User: Which surface of the target does this nanobody cover? The target is a bacterial Ada DNA repair metal-binding domain-containing protein.

Target sequence: MIQHSEIERLALYSKLKNAEILFAGNQKLRIYGRLNCTSGKRMLKKNRVFFRNEAEALALQYRPCGHCMKSAYLKWKNATT

Starting nanobody: QVQLVESGGGSVQAGGSLRLSCAASGSIFSRNIMAWFRQAPGKGREGVAVIISEGLYGDAVKGRFTISQDNAKNTLYLQMNSLKPEDTAMYYCAALSYLKFLGGTSLPDAADYWGQGTQVTVSS

Predicted complex (target, then binder):
Amino acid sequence: MIQHSEIERLALYSKLKNAEILFAGNQKLRIYGRLNCTSGKRMLKKNRVFFRNEAEALALQYRPCGHCMKSAYLKWKNATT
Amino acid sequence: QVQLVESGGGSVQAGGSLRLSCAASGSIFSRNIMAWFRQAPGKGREGVAVIISEGLYGDAVKGRFTISQDNAKNTLYLQMNSLKPEDTAMYYCAALSYLKFLGGTSLPDAADYWGQGTQVTVSS
């Protein structure tokens, strides 16, 4: 997991270009979603984190975003509630 | 009684393709992480692919196999391209407990439901 506030801009760009980061998350809400999620655009940089893949986010107890990952969110909700 | 049913297995020559299907009950499909496993003769079961929103693959099949699902039909798929003789195995559909998967349980031990399997044989 990479914190947005702690990574240099050029290093972040390189990781995005090389597909080394595939998901973003809110570390306060413990929600992860796709990099282009519109709900994530209003997130404060201090709360934004990045993941290599879904498995990393789930292992860190993040849940899928209900907006950009609705099918995954519903499966998570049905399995955990 | 039977909650997961695989189909689409068969014999192909090396370099060929097969598509496996798994019909699941709606309650199993909607509440679990769906996965494909395989077991070659004399070997243990190994994870092939897991799907949550996108596929996660074992190293031996990455780039050649694609896992997908159709939520409306409660059906799991495995597209197998560029098949090799070492892909010869019994292929199983499985439903993994979400909580066991999150807890880091080994993939075979996280599966609460298994299909009966479908044989894939790849000749050189």

Expert: The site spans two helical stretches of the target, Glu54 to Leu58 and Ser71 to Thr80, with nearby strand and loop residues such as Phe23, Arg34 and Pro64. Numbering is sequential along each chain, not an antibody scheme. All structures and binding effects here are computed, not measured.

User: The first step changes the binder's serine 53 to alanine in CDR2 and serine 97 to asparagine in CDR3. What happens?

Expert: The starting nanobody has no reliable placement, so neither serine has known contacts. The pair is expected to help and becomes the working design. Ala53 rests against target Phe23 and hydrogen-bonds through its backbone to target Glu54, while Asn97 grazes target Ala79. Neither change can be credited alone.

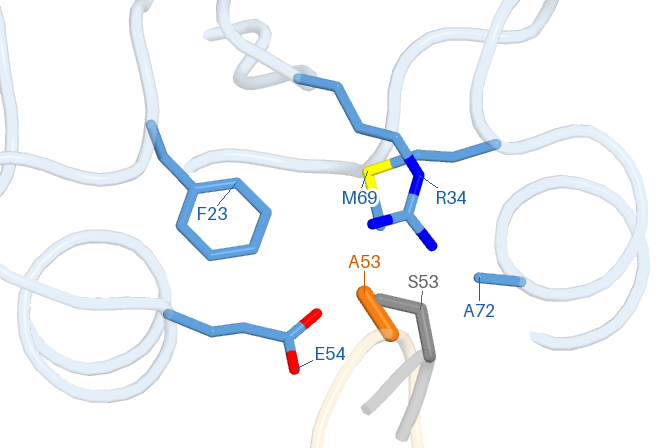
Serine 53 to alanine near target Phe23 and Glu54, with the old side chain gray, the new one orange and target residues blue. These views use one predicted model apiece and draw its polar contacts as dashes; the text counts only contacts that most of the models share.

User: What about arginine 31 to threonine, in CDR1?

Expert: Arg31 lies against target Asn78 and makes a backbone hydrogen bond to it. Predicted binding is essentially unchanged, so arginine stays. Threonine keeps the contact without the bond, suggesting that the bond and the charge are dispensable.

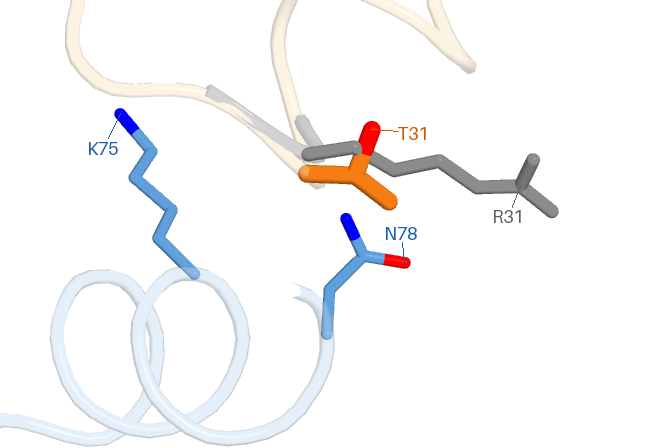
Arginine 31 to threonine beside target Lys75 and Asn78.

User: And glutamate 54 to isoleucine, in CDR2?

Expert: Binder Glu54 touches target Phe23 and target Glu54, hydrogen-bonding with the latter through both backbones despite their like charges. The variant is a far poorer predicted binder, with no dependable placement. Isoleucine's side chain cannot hydrogen-bond, which may outweigh any relief from repulsion.

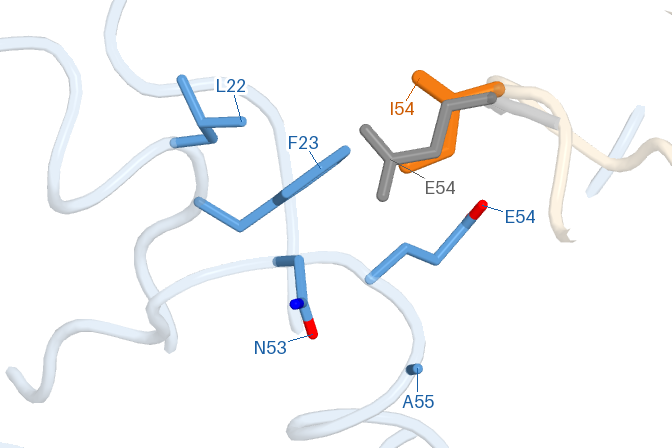
Glutamate 54 to isoleucine, laid onto the earlier pose near target Phe23 and Glu54.

User: How does glutamate 54 to tyrosine fare?

Expert: It replaces the same contacts with target Phe23 and Glu54. The modelled interface deteriorates sharply, leaving the position uncertain. Like isoleucine, tyrosine probably cannot reproduce glutamate's bond to the target backbone, so Glu54 stays.

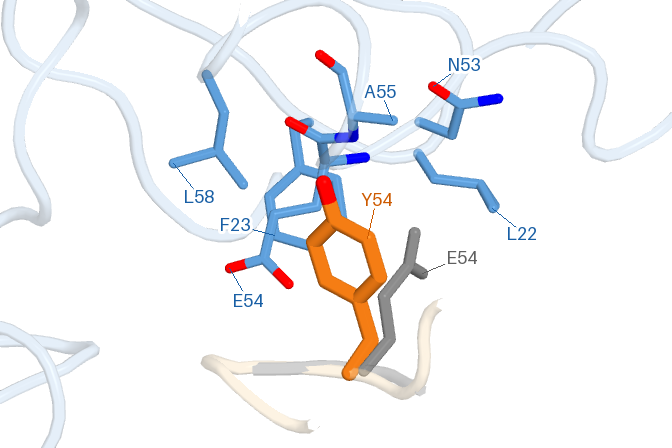
Glutamate 54 to tyrosine, laid onto the earlier pose near target Phe23, Glu54 and Leu58.

User: What about serine 30 to aspartate with tyrosine 98 to isoleucine?

Expert: Ser30 in CDR1 brushes target Lys75, while Tyr98 in CDR3 nestles among target Leu58, Pro64, Lys75 and Trp76. Together the changes are expected to hurt badly, and no trustworthy complex emerges. Losing the broad ring is a plausible cause, but the aspartate could also contribute.

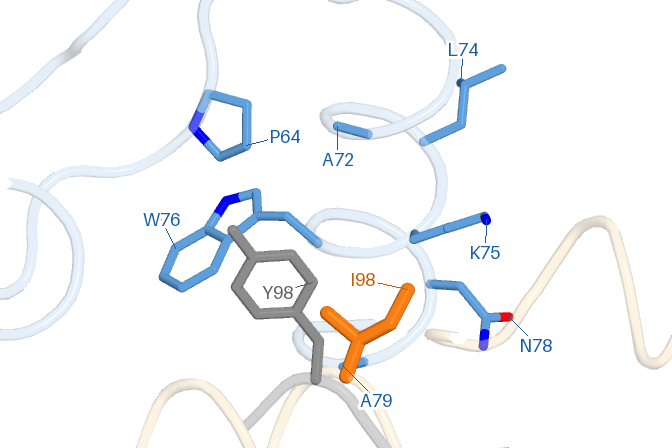
Tyrosine 98 to isoleucine, laid onto the earlier pose near target Pro64, Lys75 and Trp76.

User: And asparagine 32 to tyrosine with asparagine 97 to aspartate?

Expert: Asn32 in CDR1 makes a backbone hydrogen bond to target Lys75, and Asn97 skims target Ala79. This is expected to be a much weaker binder, without a settled position. Added bulk, added charge or both could be responsible.

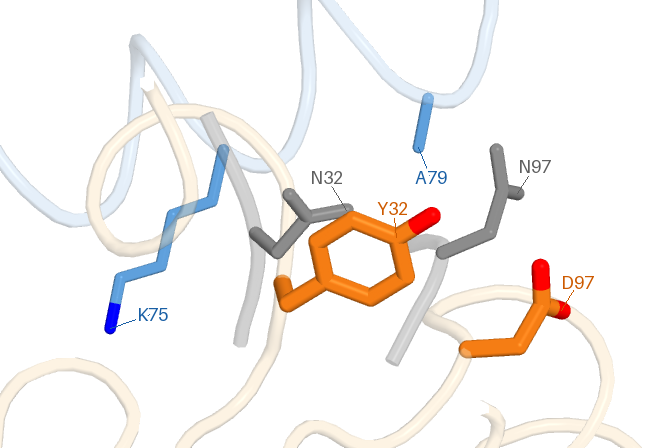
Asparagine 32 to tyrosine and asparagine 97 to aspartate near target Lys75 and Ala79.

User: What does leucine 56 to tyrosine do in CDR2?

Expert: Leu56 sits against target Ala55. The change is predicted to diminish binding greatly, and the placement becomes unreliable. A rigid ring may fit poorly against this helix.

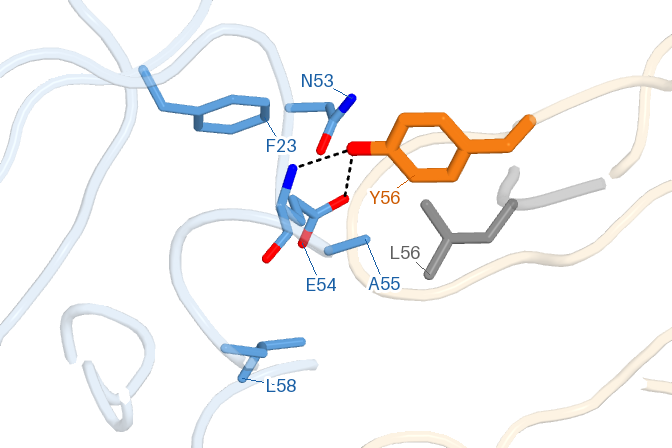
Leucine 56 to tyrosine near target Ala55 and Leu58.

User: How about asparagine 32 to leucine?

Expert: Asn32's contact is its backbone bond to target Lys75. The modelled interface holds steady, and asparagine stays. Leucine keeps the bond, probably because a similarly sized side chain leaves the backbone in place.

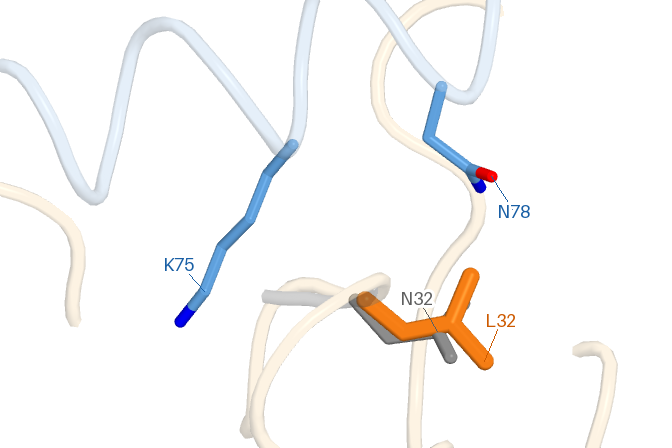
Asparagine 32 to leucine beside target Lys75 and Asn78.

User: And serine 30 to tyrosine?

Expert: Ser30 only just reaches target Lys75. The variant is a poorer predicted binder and cannot be placed with confidence. So faint a contact does not explain the loss.

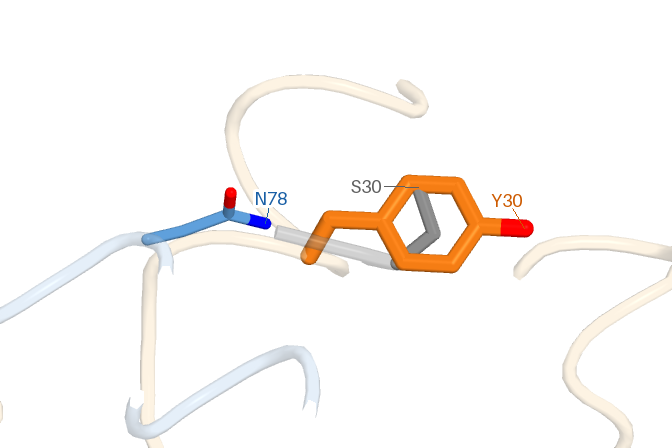
Serine 30 to tyrosine near target Asn78.

User: What happens with alanine 53 to glycine?

Expert: Ala53 touches target Phe23 and bonds through its backbone to target Glu54. The modelled interface deteriorates severely, with no convincing arrangement left. Glycine removes the methyl group and adds flexibility, which may unsettle both contacts.

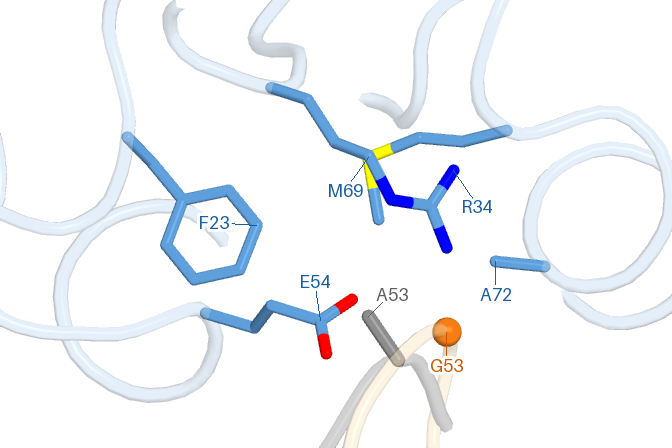
Alanine 53 to glycine near target Phe23 and Glu54.

User: And tyrosine 98 to tryptophan?

Expert: Tyr98 contacts target Leu58, Pro64, Lys75 and Trp76. This change is predicted to boost binding and joins the working design. Trp98 keeps those partners and reaches target Ala72 too. Its larger ring system probably covers this mostly nonpolar patch more fully.

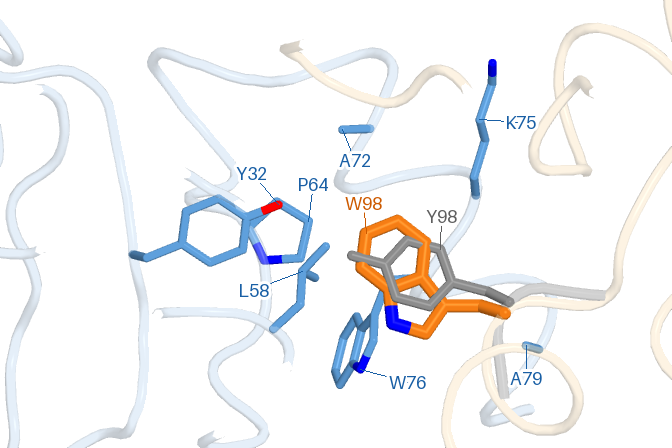
Tyrosine 98 to tryptophan among target Leu58, Pro64, Ala72, Lys75 and Trp76.

User: What about arginine 31 to asparagine?

Expert: Arg31 still leans on target Asn78 and bonds to it through the backbone. Asparagine is expected to hurt greatly, leaving no credible placement. Since the short, uncharged threonine is tolerated in an earlier design, lost length or charge is no sufficient explanation, and the contacts offer no other.

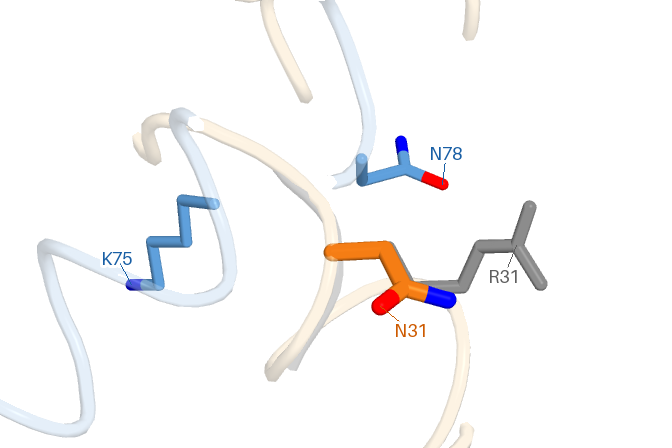
Arginine 31 to asparagine, laid onto the earlier pose near target Lys75 and Asn78.

User: How does leucine 56 to arginine fare?

Expert: Leu56 now only brushes target Ala55 and Leu58. The variant is expected to be a stronger binder and becomes the working design. Arg56 lies more firmly against target Ala55, although Trp98 loses target Ala72. Arginine's flexible chain may follow the helix better than branched leucine or rigid tyrosine, and no salt bridge appears.

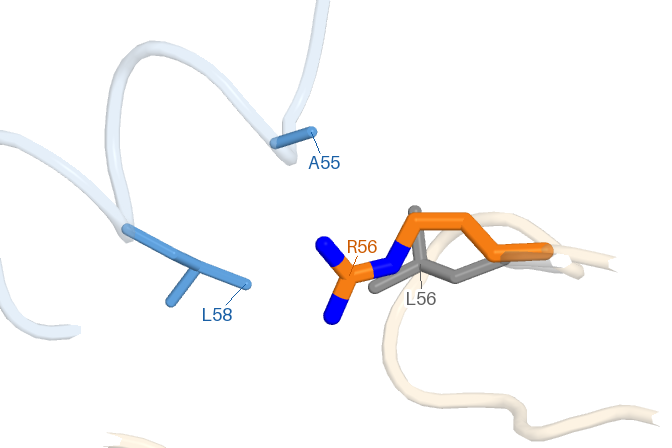
Leucine 56 to arginine beside target Ala55 and Leu58.

User: And isoleucine 52 to threonine, in CDR2?

Expert: Ile52 presses against target Glu54. The result is a much poorer predicted binder whose position is unresolved. The smaller, more polar threonine may give up packing that supports the neighboring hydrogen bonds.

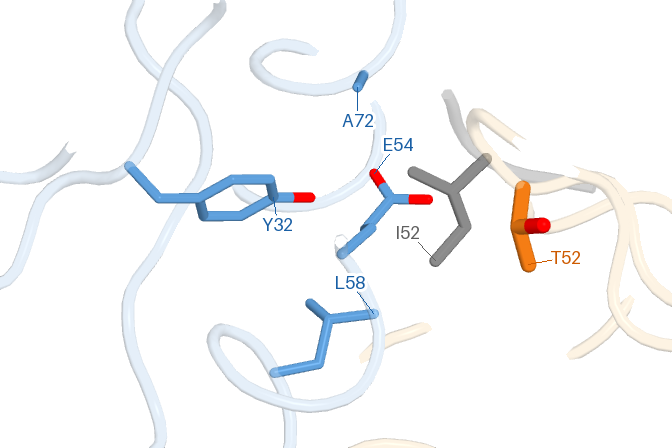
Isoleucine 52 to threonine, laid onto the earlier pose near target Tyr32, Glu54 and Leu58.

User: What about alanine 53 to glutamate?

Expert: Ala53 meets target Phe23 and Glu54 as before. Predicted binding stays about level, so alanine remains. Glu53 keeps both contacts, touches target Met69 and forms a salt bridge with target Arg34, while binder Asn71 gains a hydrogen bond to target Ser71. The cost of drawing a charge out of water may cancel these gains.

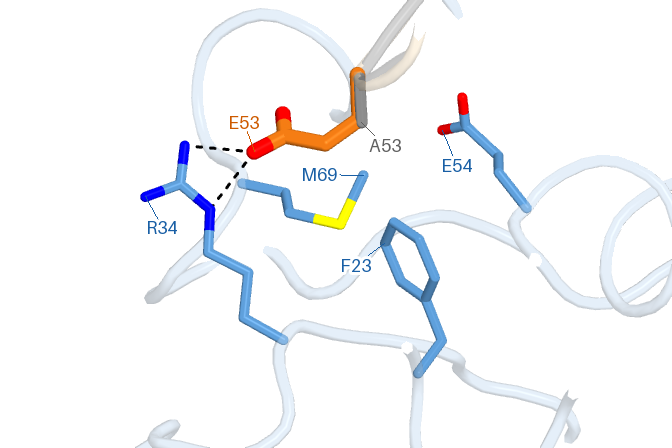
Alanine 53 to glutamate near target Phe23, Arg34, Glu54 and Met69.

User: And arginine 31 to lysine with tryptophan 98 to tyrosine?

Expert: Arg31 engages target Asn78, and Trp98 contacts target Leu58, Pro64, Lys75 and Trp76. The modelled interface deteriorates, so the pair is dropped. Lys31 preserves arginine's contacts, whereas Tyr98 misses target Leu58. The earlier comparison of tyrosine and tryptophan points to the smaller ring, though lysine is untested alone.

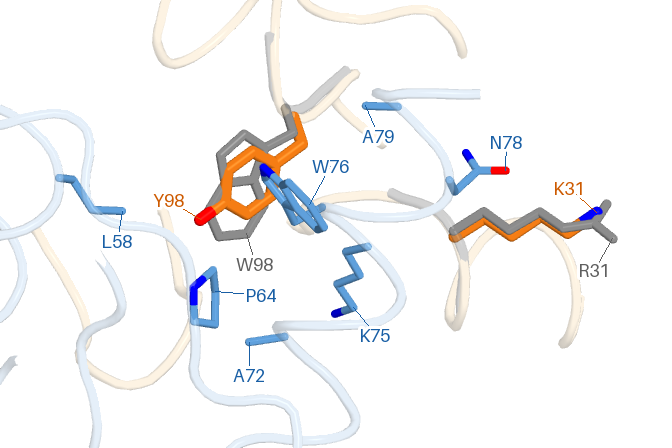
Tryptophan 98 to tyrosine and arginine 31 to lysine near target Leu58, Pro64, Trp76 and Asn78.

User: How about leucine 102 to valine, in CDR3?

Expert: Leu102 rests against target Leu58. The change is expected to make little difference, and leucine stays. Valine keeps the contact, while binder Ile52 reaches target Leu58 and Trp98 regains target Ala72. Slight repacking may compensate for the shorter side chain.

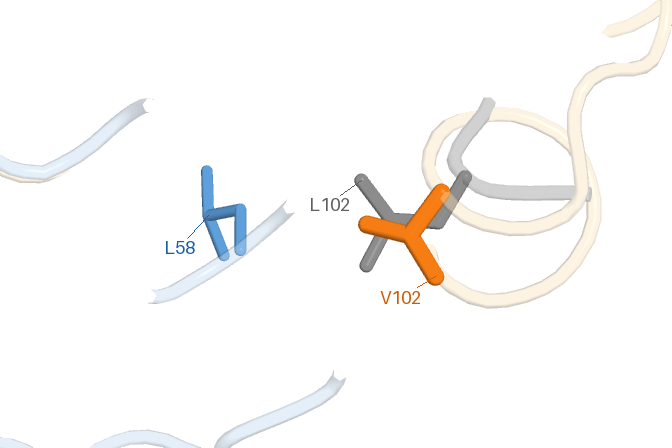
Leucine 102 to valine beside target Leu58.

User: Which design comes out best, and what does this target want?

Expert: The best carries serine 53 to alanine, leucine 56 to arginine, serine 97 to asparagine and tyrosine 98 to tryptophan. It is a far better predicted binder than the start, with a confidently modelled interface.

Its sequence: QVQLVESGGGSVQAGGSLRLSCAASGSIFSRNIMAWFRQAPGKGREGVAVIIAEGRYGDAVKGRFTISQDNAKNTLYLQMNSLKPEDTAMYYCAALNWLKFLGGTSLPDAADYWGQGTQVTVSS

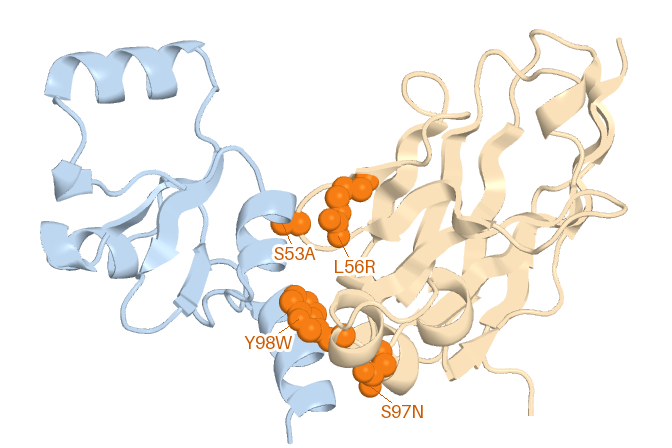
The whole final complex, with the target pale blue, the binder pale orange and side chains that differ from the start as orange spheres.

The predictions favor a large aromatic at binder position 98, preferably tryptophan, against target Leu58, Pro64, Lys75 and Trp76. Beside it, binder Leu99 covers target Ala79 and Thr80, though it is never varied, and leucine or valine at 102 meets target Leu58.

In CDR2, they favor isoleucine at 52, alanine or glutamate at 53 and glutamate at 54, gathered around target Phe23 and Glu54, with arginine at 56 against target Ala55. In CDR1, arginine or threonine at 31 meets target Asn78, and asparagine or leucine at 32 keeps the backbone bond to target Lys75.

They disfavor tyrosine at binder positions 30, 54 and 56, asparagine at 31, threonine at 52, glycine at 53 and isoleucine at 54, as well as the pairs Asp30 with Ile98 and Tyr32 with Asp97.